Client: The target is a putative pterin-4-alpha-carbinolamine dehydratase from Actinomycetes: MAELLSETEISEALNKLPYWQRAGDALERTAELADFPQAIAVVNRVAEIAEGVNHHPDMDIRWRTVTFRCSTHSAGGITAKDVSLAEQIDSTIDAL

The starting design is a 63-residue minibinder: SRKVTEEEKERLDRMKQEFHAQLERFKVFVSKAGGSAALVKAAEQMEEAFKAFSKIVNALVTQ

Predicted structure:
């Protein structure tokens, strides 16, 4: 079973993830892209990353706005995998 | 100093989310407007301010 982060560890992670907030048992970011094709391109790049590390976010696509929700369902909360995935999502968006 | 209440934490989170949303909209505006150097610099400064604000808010709401 993946190890849940402590409250202190979550706080420290969020200090390094300014675009993210805690939403229940997950880390969540909402990103507004320049247009719909760019939003889909980000989703596709994140899908490749997620498949490669075998850890997947929930993604909600509303036109050019994508909401990413990172949680480890088997652990019932936030693990280091969620923080790592959030960092890689940020890198994907920054590369645009 | 006194602790931030749960109500205050919720309000701080909402203000951070609102700030983030405006930053994102401004960055899209700059991108679509052709990205003059002045607008690009303004977006960079706004983003630095957001990161500083977010760090403080995140520390307050998690503790």

Where do they meet?

Consultant: All structures and binding outcomes here are computed, not measured. Two binder helices lie across a target loop carrying Pro18 and Tyr19. On helix 1, Lys16 hydrogen-bonds to the backbone of target Trp20, His20 rests against target Tyr19, and Glu24 forms a salt bridge with target Arg29. Binder Val28 and Lys32 meet target Ala34. On helix 2, Glu47 hydrogen-bonds to target Tyr19, Phe50 and Lys51 cover target Pro18 and Tyr19, and Ser54 meets the proline. Binder Asn58 and Thr62 reach Leu14 and Ser11 in a target helix.

Client: The first trial is p.Ser54Val. Is this variant a poorer binder than its parent, the starting design?

Consultant: Yes, it is predicted to be poorer. Serine touches target Pro18 and hydrogen-bonds to its backbone. Valine's side chain cannot make that bond, a plausible cause, though the variant has no reliable pose to confirm it.

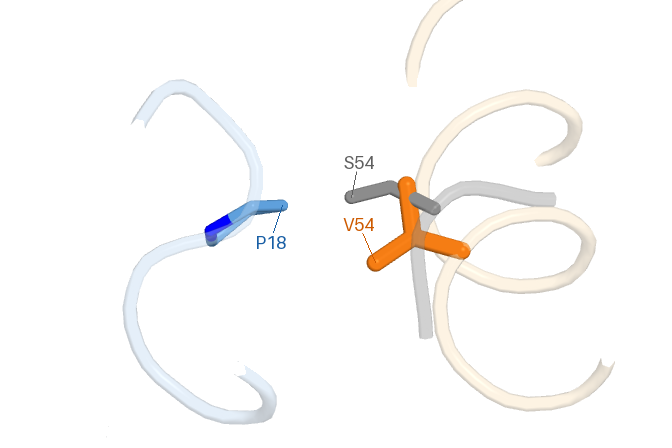
The p.Ser54Val replacement, with the old side chain gray, the new one orange and target Pro18 blue. Here and below, any dashes link polar atoms that lie close in one sampled model; a bond that most other predictions lack is treated as absent in the text.

Client: Is binding preserved with p.Phe50Tyr/p.Ser54Trp, both on helix 2?

Consultant: No, predicted binding is greatly reduced. Both original residues lie against target Pro18, and the phenylalanine also meets target Tyr19. An added hydroxyl and a bulky indole may crowd this loop, but the modelled complex is uncertain, and neither replacement can be blamed alone.

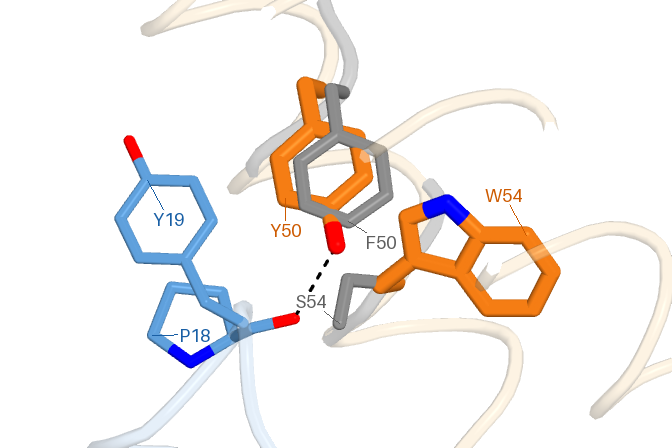
The p.Phe50Tyr/p.Ser54Trp replacements beside target Pro18 and Tyr19.

Client: Does p.Lys16Tyr, on helix 1, weaken or strengthen binding?

Consultant: It weakens predicted binding sharply. Lysine's flexible chain carries an amine to the backbone of target Trp20. A rigid aromatic ring probably cannot imitate that, although where the tyrosine sits is unresolved.

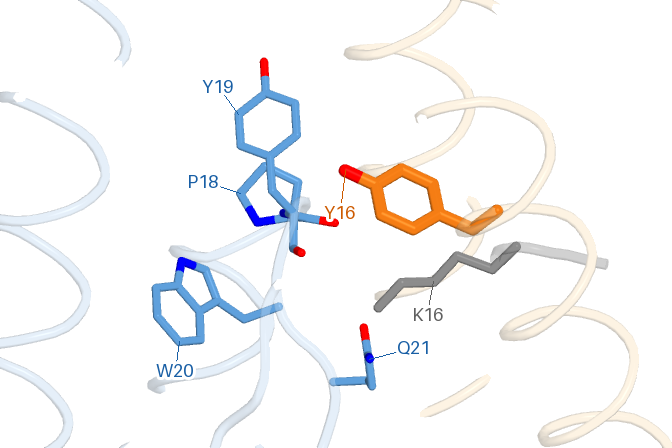
The p.Lys16Tyr variant laid onto the parent's pose, with target Pro18, Tyr19, Trp20 and Gln21.

Client: Does p.Lys16Ile make a poorer binder than the parent?

Consultant: Yes, a far poorer one in the prediction, with no dependable pose. Isoleucine is short, branched and unable to donate lysine's bond to target Trp20. Both trials here suggest a preference for a long, flexible, polar side chain. The starting design remains the parent.

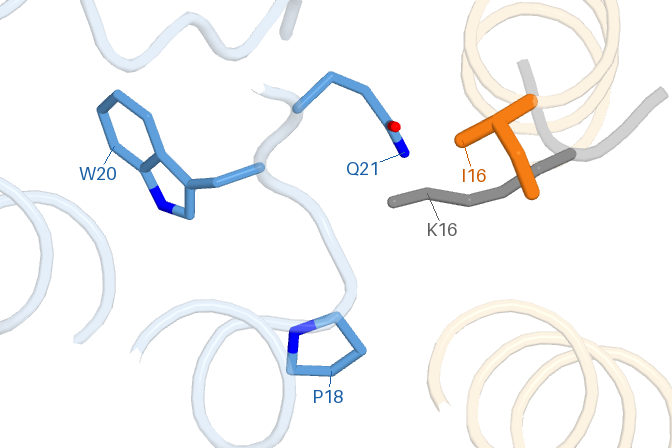
The p.Lys16Ile replacement near target Pro18, Trp20 and Gln21.

Client: Is binding preserved in the p.Ser54His variant?

Consultant: Preserved and improved, by the prediction, so this becomes the parent. Histidine keeps serine's contacts with target Pro18 and adds a hydrogen bond to the backbone of target Leu14. Its ring, with two nitrogens, seems suited to bridging the target's helix and loop. Nearby, binder Asn58 trades its bond to target Leu14 for bonds to target Asn15 and the Ser11 backbone. The gain comes even though binder Lys16 loses its bond to target Trp20 and binder Lys51 leaves target Tyr19.

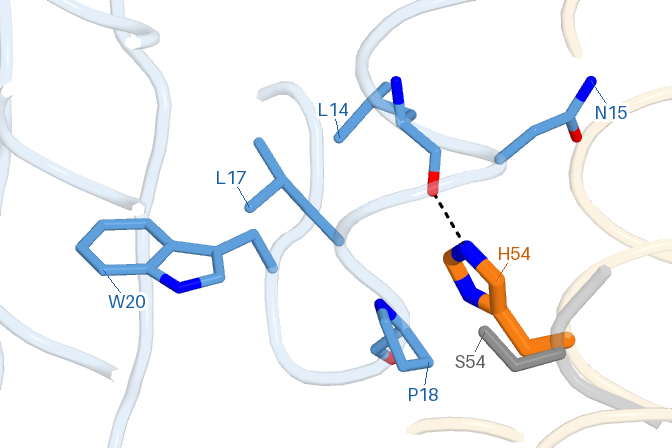
The p.Ser54His replacement among target Leu14, Asn15, Leu17, Pro18 and Trp20.

Client: Does p.Glu47Thr, on helix 2, weaken or strengthen binding?

Consultant: It weakens modelled binding. Glutamate hydrogen-bonds to target Tyr19, whereas threonine only grazes it. Threonine is polar too, but probably too short to make the bond.

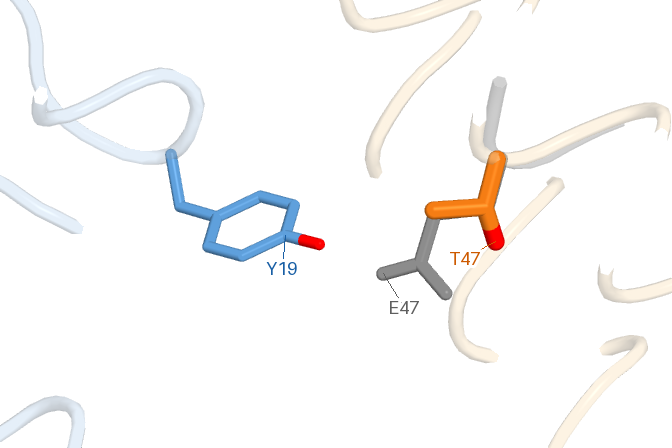
The p.Glu47Thr replacement beside target Tyr19.

Client: Is the p.Phe50Pro variant a poorer binder than the parent?

Consultant: Yes, it is expected to be much poorer. Proline removes the aromatic ring that covers target Pro18 and Tyr19, and it lacks the backbone amide hydrogen that a helix uses. Either could matter, as the variant cannot be placed with confidence.

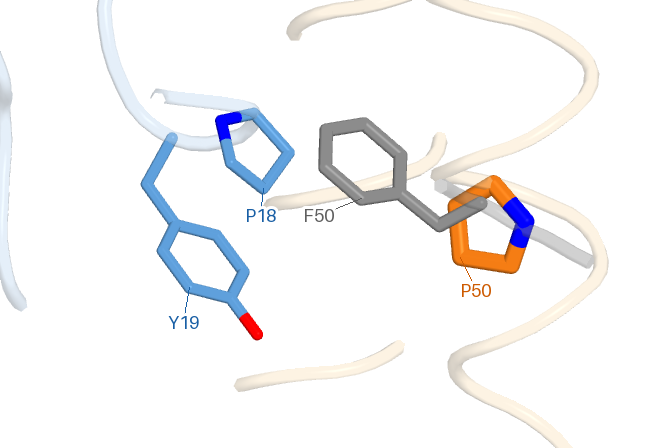
The p.Phe50Pro variant laid onto the parent's pose, with target Pro18 and Tyr19.

Client: Is binding preserved with p.Leu23Ile, on helix 1?

Consultant: No, computed binding falls steeply. Binder Leu23 has no consistent target contact in the parent, and the variant's pose is uncertain, so contacts do not explain this. Branching closer to the backbone might disturb the binder's own helix packing.

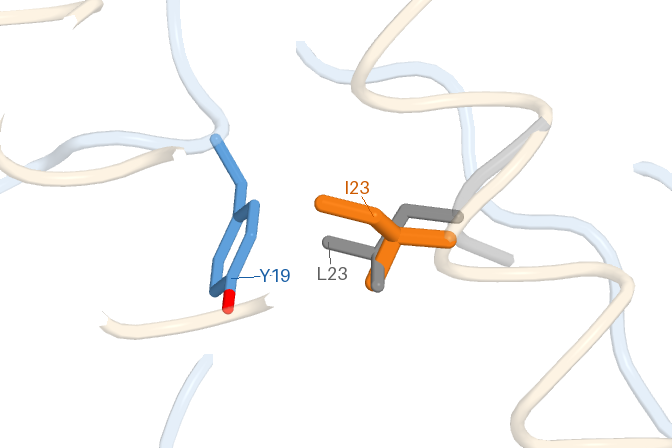
The p.Leu23Ile replacement with target Tyr19.

Client: Does p.His20Asp/p.Thr62Met, one replacement on each helix, weaken or strengthen binding?

Consultant: It greatly weakens predicted binding. In the starting complex, binder His20 lies against target Tyr19 and binder Thr62 hydrogen-bonds to target Ser11. Aspartate swaps a ring for a short, charged group, and methionine has no hydroxyl. No trustworthy pose emerges, and their effects cannot be separated.

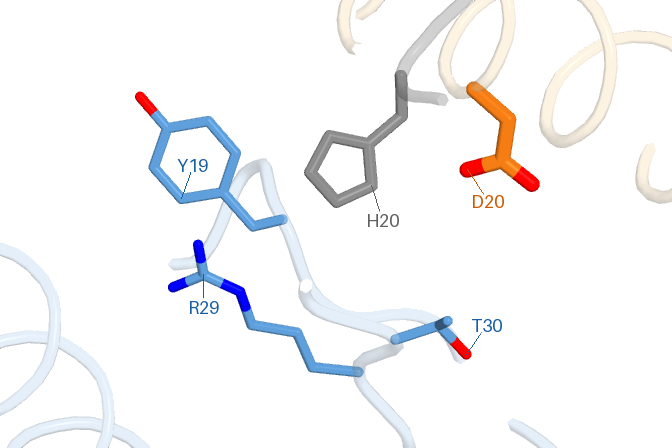
The p.His20Asp replacement, with the variant laid onto the parent's pose, near target Tyr19, Arg29 and Thr30.

Client: Is the p.His20Gln variant a poorer binder than the parent?

Consultant: No, it is predicted to be far better, and it becomes the parent. Glutamine still lies against target Tyr19 and adds hydrogen bonds to the target backbone at Tyr19 and Thr30. Its flexible amide can both donate and accept, which may let it link loop and strand. Binder Lys16 now bonds to the backbone of target Pro18 and Trp20, and binder Leu23 settles against target Tyr19, while binder Lys32 lets go of target Ala34.

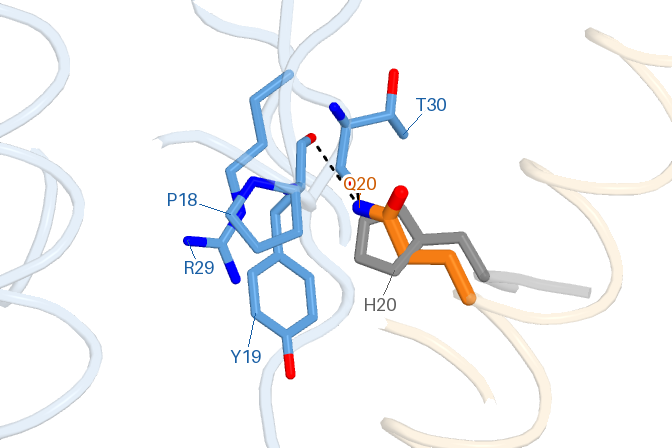
The p.His20Gln replacement among target Pro18, Tyr19, Arg29 and Thr30.

Client: Is binding preserved in the p.Glu47Val variant?

Consultant: No, it is much reduced in the prediction. Valine has no polar group to take over glutamate's hydrogen bond to target Tyr19. Its placement is unreliable, but together with threonine it suggests that this position needs both reach and an acceptor.

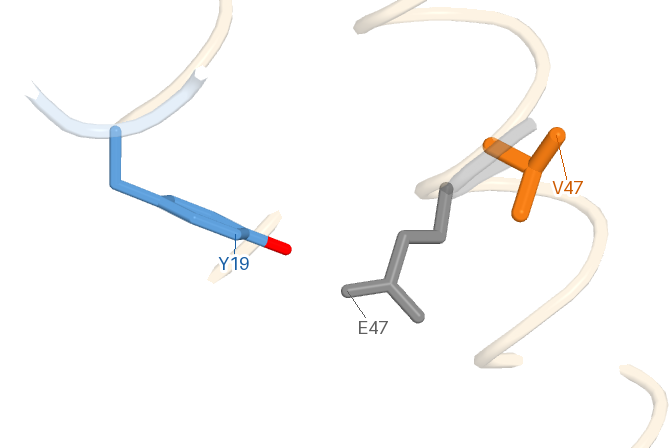
The p.Glu47Val variant laid onto the parent's pose, with target Tyr19.

Client: Does p.Lys27Ile/p.His54Asn weaken or strengthen binding?

Consultant: It weakens computed binding severely. Binder Lys27, on helix 1, only brushes target Tyr19, while binder His54 bonds to the backbone of target Leu14 and Pro18. Asparagine may be too short to span them, but with two replacements and no credible pose, the cause stays open.

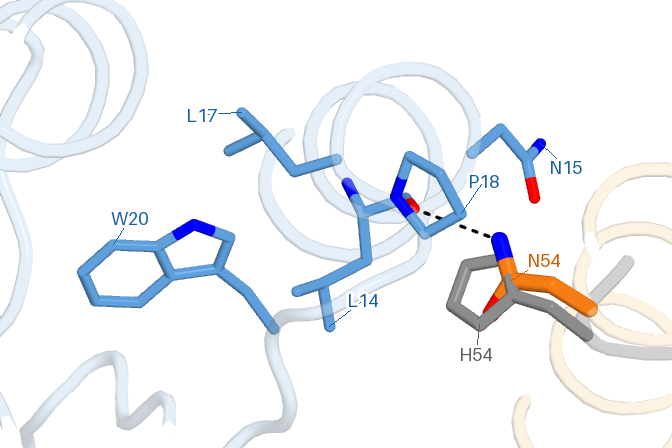
The p.His54Asn replacement among target Leu14, Asn15, Leu17, Pro18 and Trp20.

Client: Does p.Gln20Leu make a poorer binder than the parent?

Consultant: Yes, poorer as modelled. Leucine still touches target Tyr19 but cannot make glutamine's hydrogen bonds to the target backbone. Binder Lys16 loses its backbone bonds too, binder Leu23 leaves target Tyr19, and binder Lys32 returns to target Ala34. Since leucine is similar in size, the amide appears to be what matters.

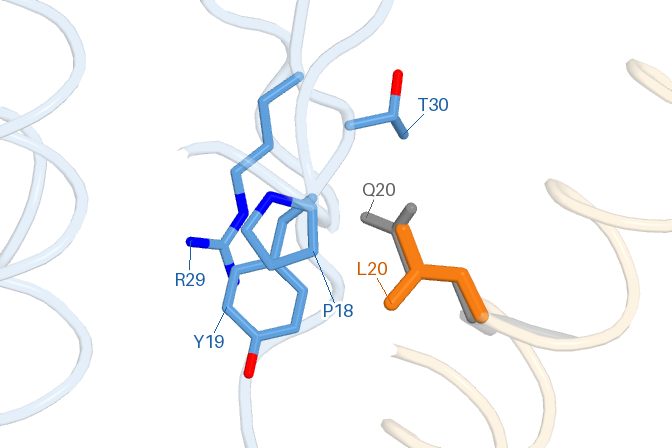
The p.Gln20Leu replacement among target Pro18, Tyr19, Arg29 and Thr30.

Client: Is binding preserved with p.Val28Arg/p.Ser31Lys, both on helix 1?

Consultant: It is predicted to be preserved and improved, and both carry forward. Where valine meets only target Ala34, arginine lies along target Leu33 and Ala34 and engages target Glu32 through a salt bridge and a backbone hydrogen bond. Binder Lys31 reaches the backbone of target Leu96, where serine has no lasting contact. Binder His54 also gains contact with target Leu14, while binder Arg25 stops resting against target Glu32. The new contacts seem to outweigh having binder Arg28 near the like charge of target Arg64, though neither replacement can take the credit alone.

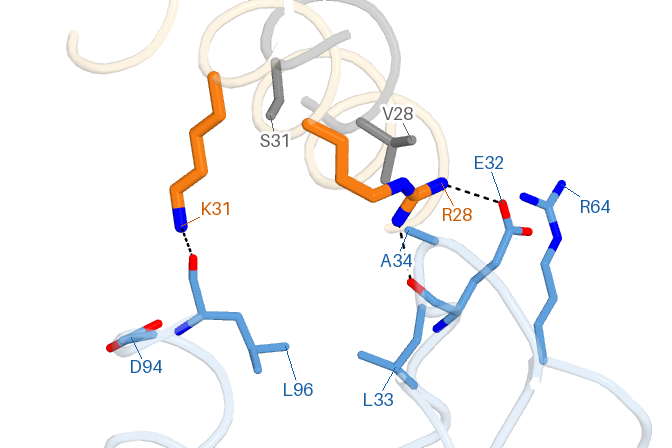
The p.Val28Arg/p.Ser31Lys replacements with target Glu32, Leu33, Ala34, Arg64, Asp94 and Leu96.

Client: Does p.Ala21Arg/p.Lys55Leu weaken or strengthen binding?

Consultant: It strengthens predicted binding, and this variant becomes the parent. On helix 1, arginine lies against target Glu32, where alanine makes no regular contact. On helix 2, leucine sits against target Asn15, which lysine hardly reaches. Binder His54 gives up its added contact with target Leu14. Covering more target surface may explain the gain, but each replacement's share is unknown.

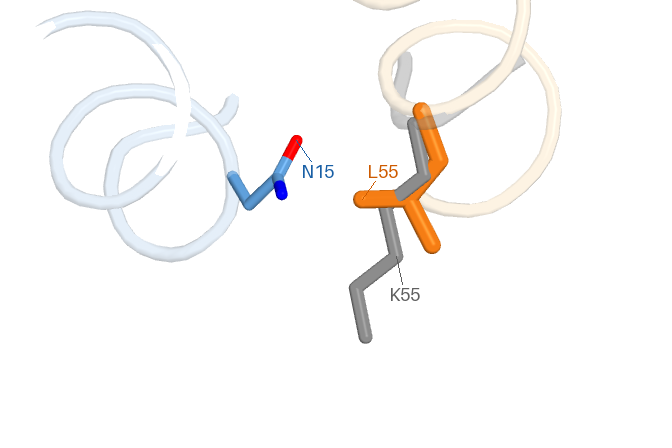
The p.Lys55Leu replacement beside target Asn15.

Client: Is the p.Phe50Trp variant a poorer binder than the parent?

Consultant: Yes, far poorer by the prediction. Tryptophan stays against target Tyr19 but exchanges phenylalanine's packing against target Pro18 for a bond to its backbone. Binder His54 gains contacts with target Asn15 and Leu17, yet binder Lys16 loses its backbone bonds, and binder Gln20 shifts its bond from target Thr30 to Tyr19. The larger ring probably displaces the loop from its fit with helix 1, so a new hydrogen bond need not be a net gain.

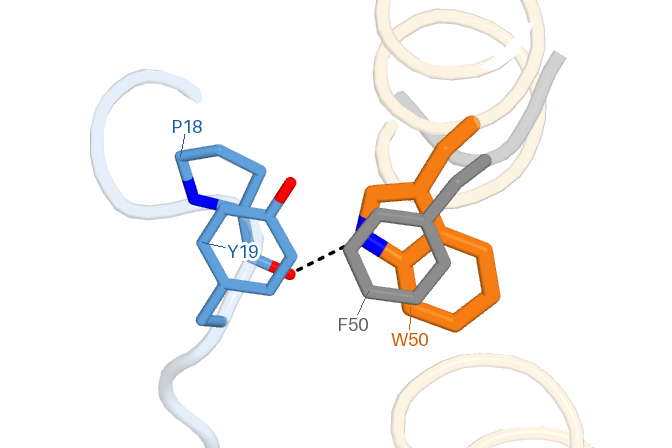
The p.Phe50Trp replacement beside target Pro18 and Tyr19.

Client: Is binding preserved in the p.His54Asp variant?

Consultant: No, expected binding drops heavily. Histidine bonds to the backbone of target Leu14 and Pro18, presumably by donating to carbonyl oxygens. Aspartate is shorter, negatively charged and normally no donor, so it would suit them poorly. That is an inference, since its pose is unsettled.

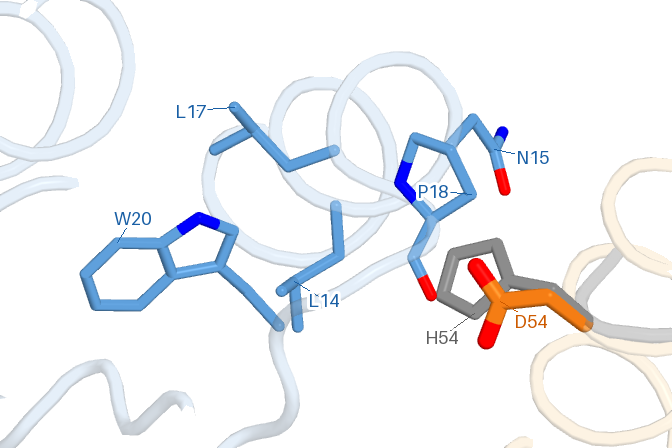
The p.His54Asp variant laid onto the parent's pose, with target Leu14, Asn15, Leu17, Pro18 and Trp20.

Client: Does p.Phe50Val weaken or strengthen binding?

Consultant: It greatly weakens modelled binding. Valine loses phenylalanine's contact with target Pro18 and scarcely meets target Tyr19. Binder Lys51 and His54 now touch that tyrosine, but His54 loses its bond to target Leu14, and binder Lys16 leaves the loop backbone for target Gln21. A small side chain apparently leaves the loop unsupported. The parent stands.

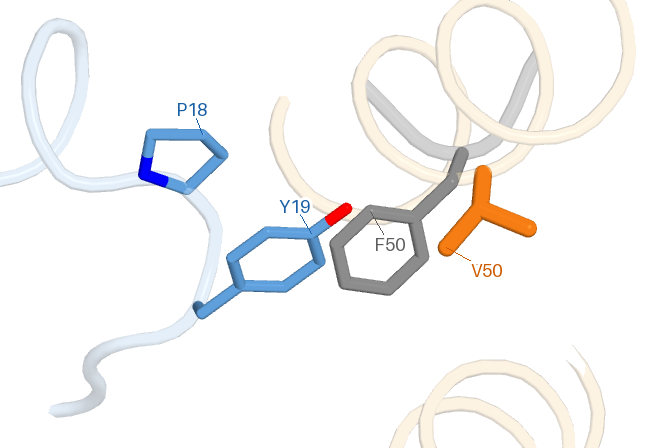
The p.Phe50Val replacement beside target Pro18 and Tyr19.

Client: Which design ranks best overall?

Consultant: The one carrying p.His20Gln/p.Ala21Arg/p.Val28Arg/p.Ser31Lys/p.Ser54His/p.Lys55Leu. It is predicted to bind far better than the start, with a confidently modelled interface. Its sequence is: SRKVTEEEKERLDRMKQEFQRQLERFKRFVKKAGGSAALVKAAEQMEEAFKAFHLIVNALVTQ

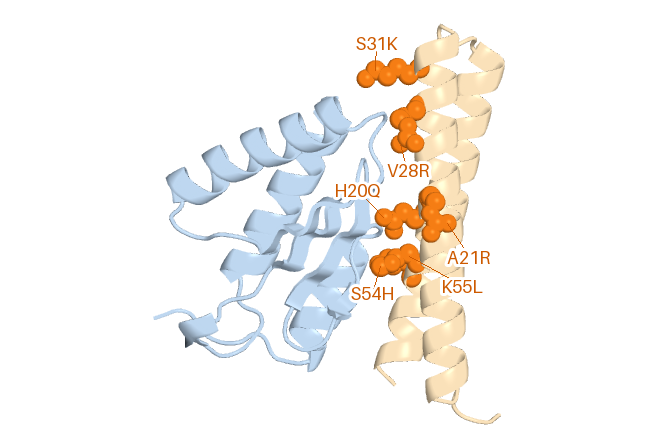
The whole final complex, with the target pale blue, the binder pale orange and side chains that differ from the start as orange spheres.

Client: What does this target want from a binder?

Consultant: The predictions favor a close fit around target Pro18 and Tyr19, surrounded by hydrogen bonds to exposed target backbone. On the binder, that means phenylalanine at 50, where larger and smaller side chains both fare badly, and a long acceptor, glutamate, at 47. For the backbone bonds they favor lysine at 16, glutamine's amide at 20 and histidine's ring at 54. Leucine is preferred to isoleucine at 23.

Around that core, they favor Arg28 with Lys31, and Arg21 with Leu55, each supported only as a pair. Both binder arginines meet target Glu32. Binder Glu24 keeps its salt bridge to target Arg29, and binder Asn58 bonds to the target helix, though no trial tests either.

The predictions argue against tyrosine or isoleucine at binder position 16, leucine at 20, short branched residues at 47, proline, valine or tryptophan at 50, and valine or aspartate at 54. Where a binder side chain hydrogen-bonds to the target's central loop, they favor keeping a polar group with the reach to make that bond.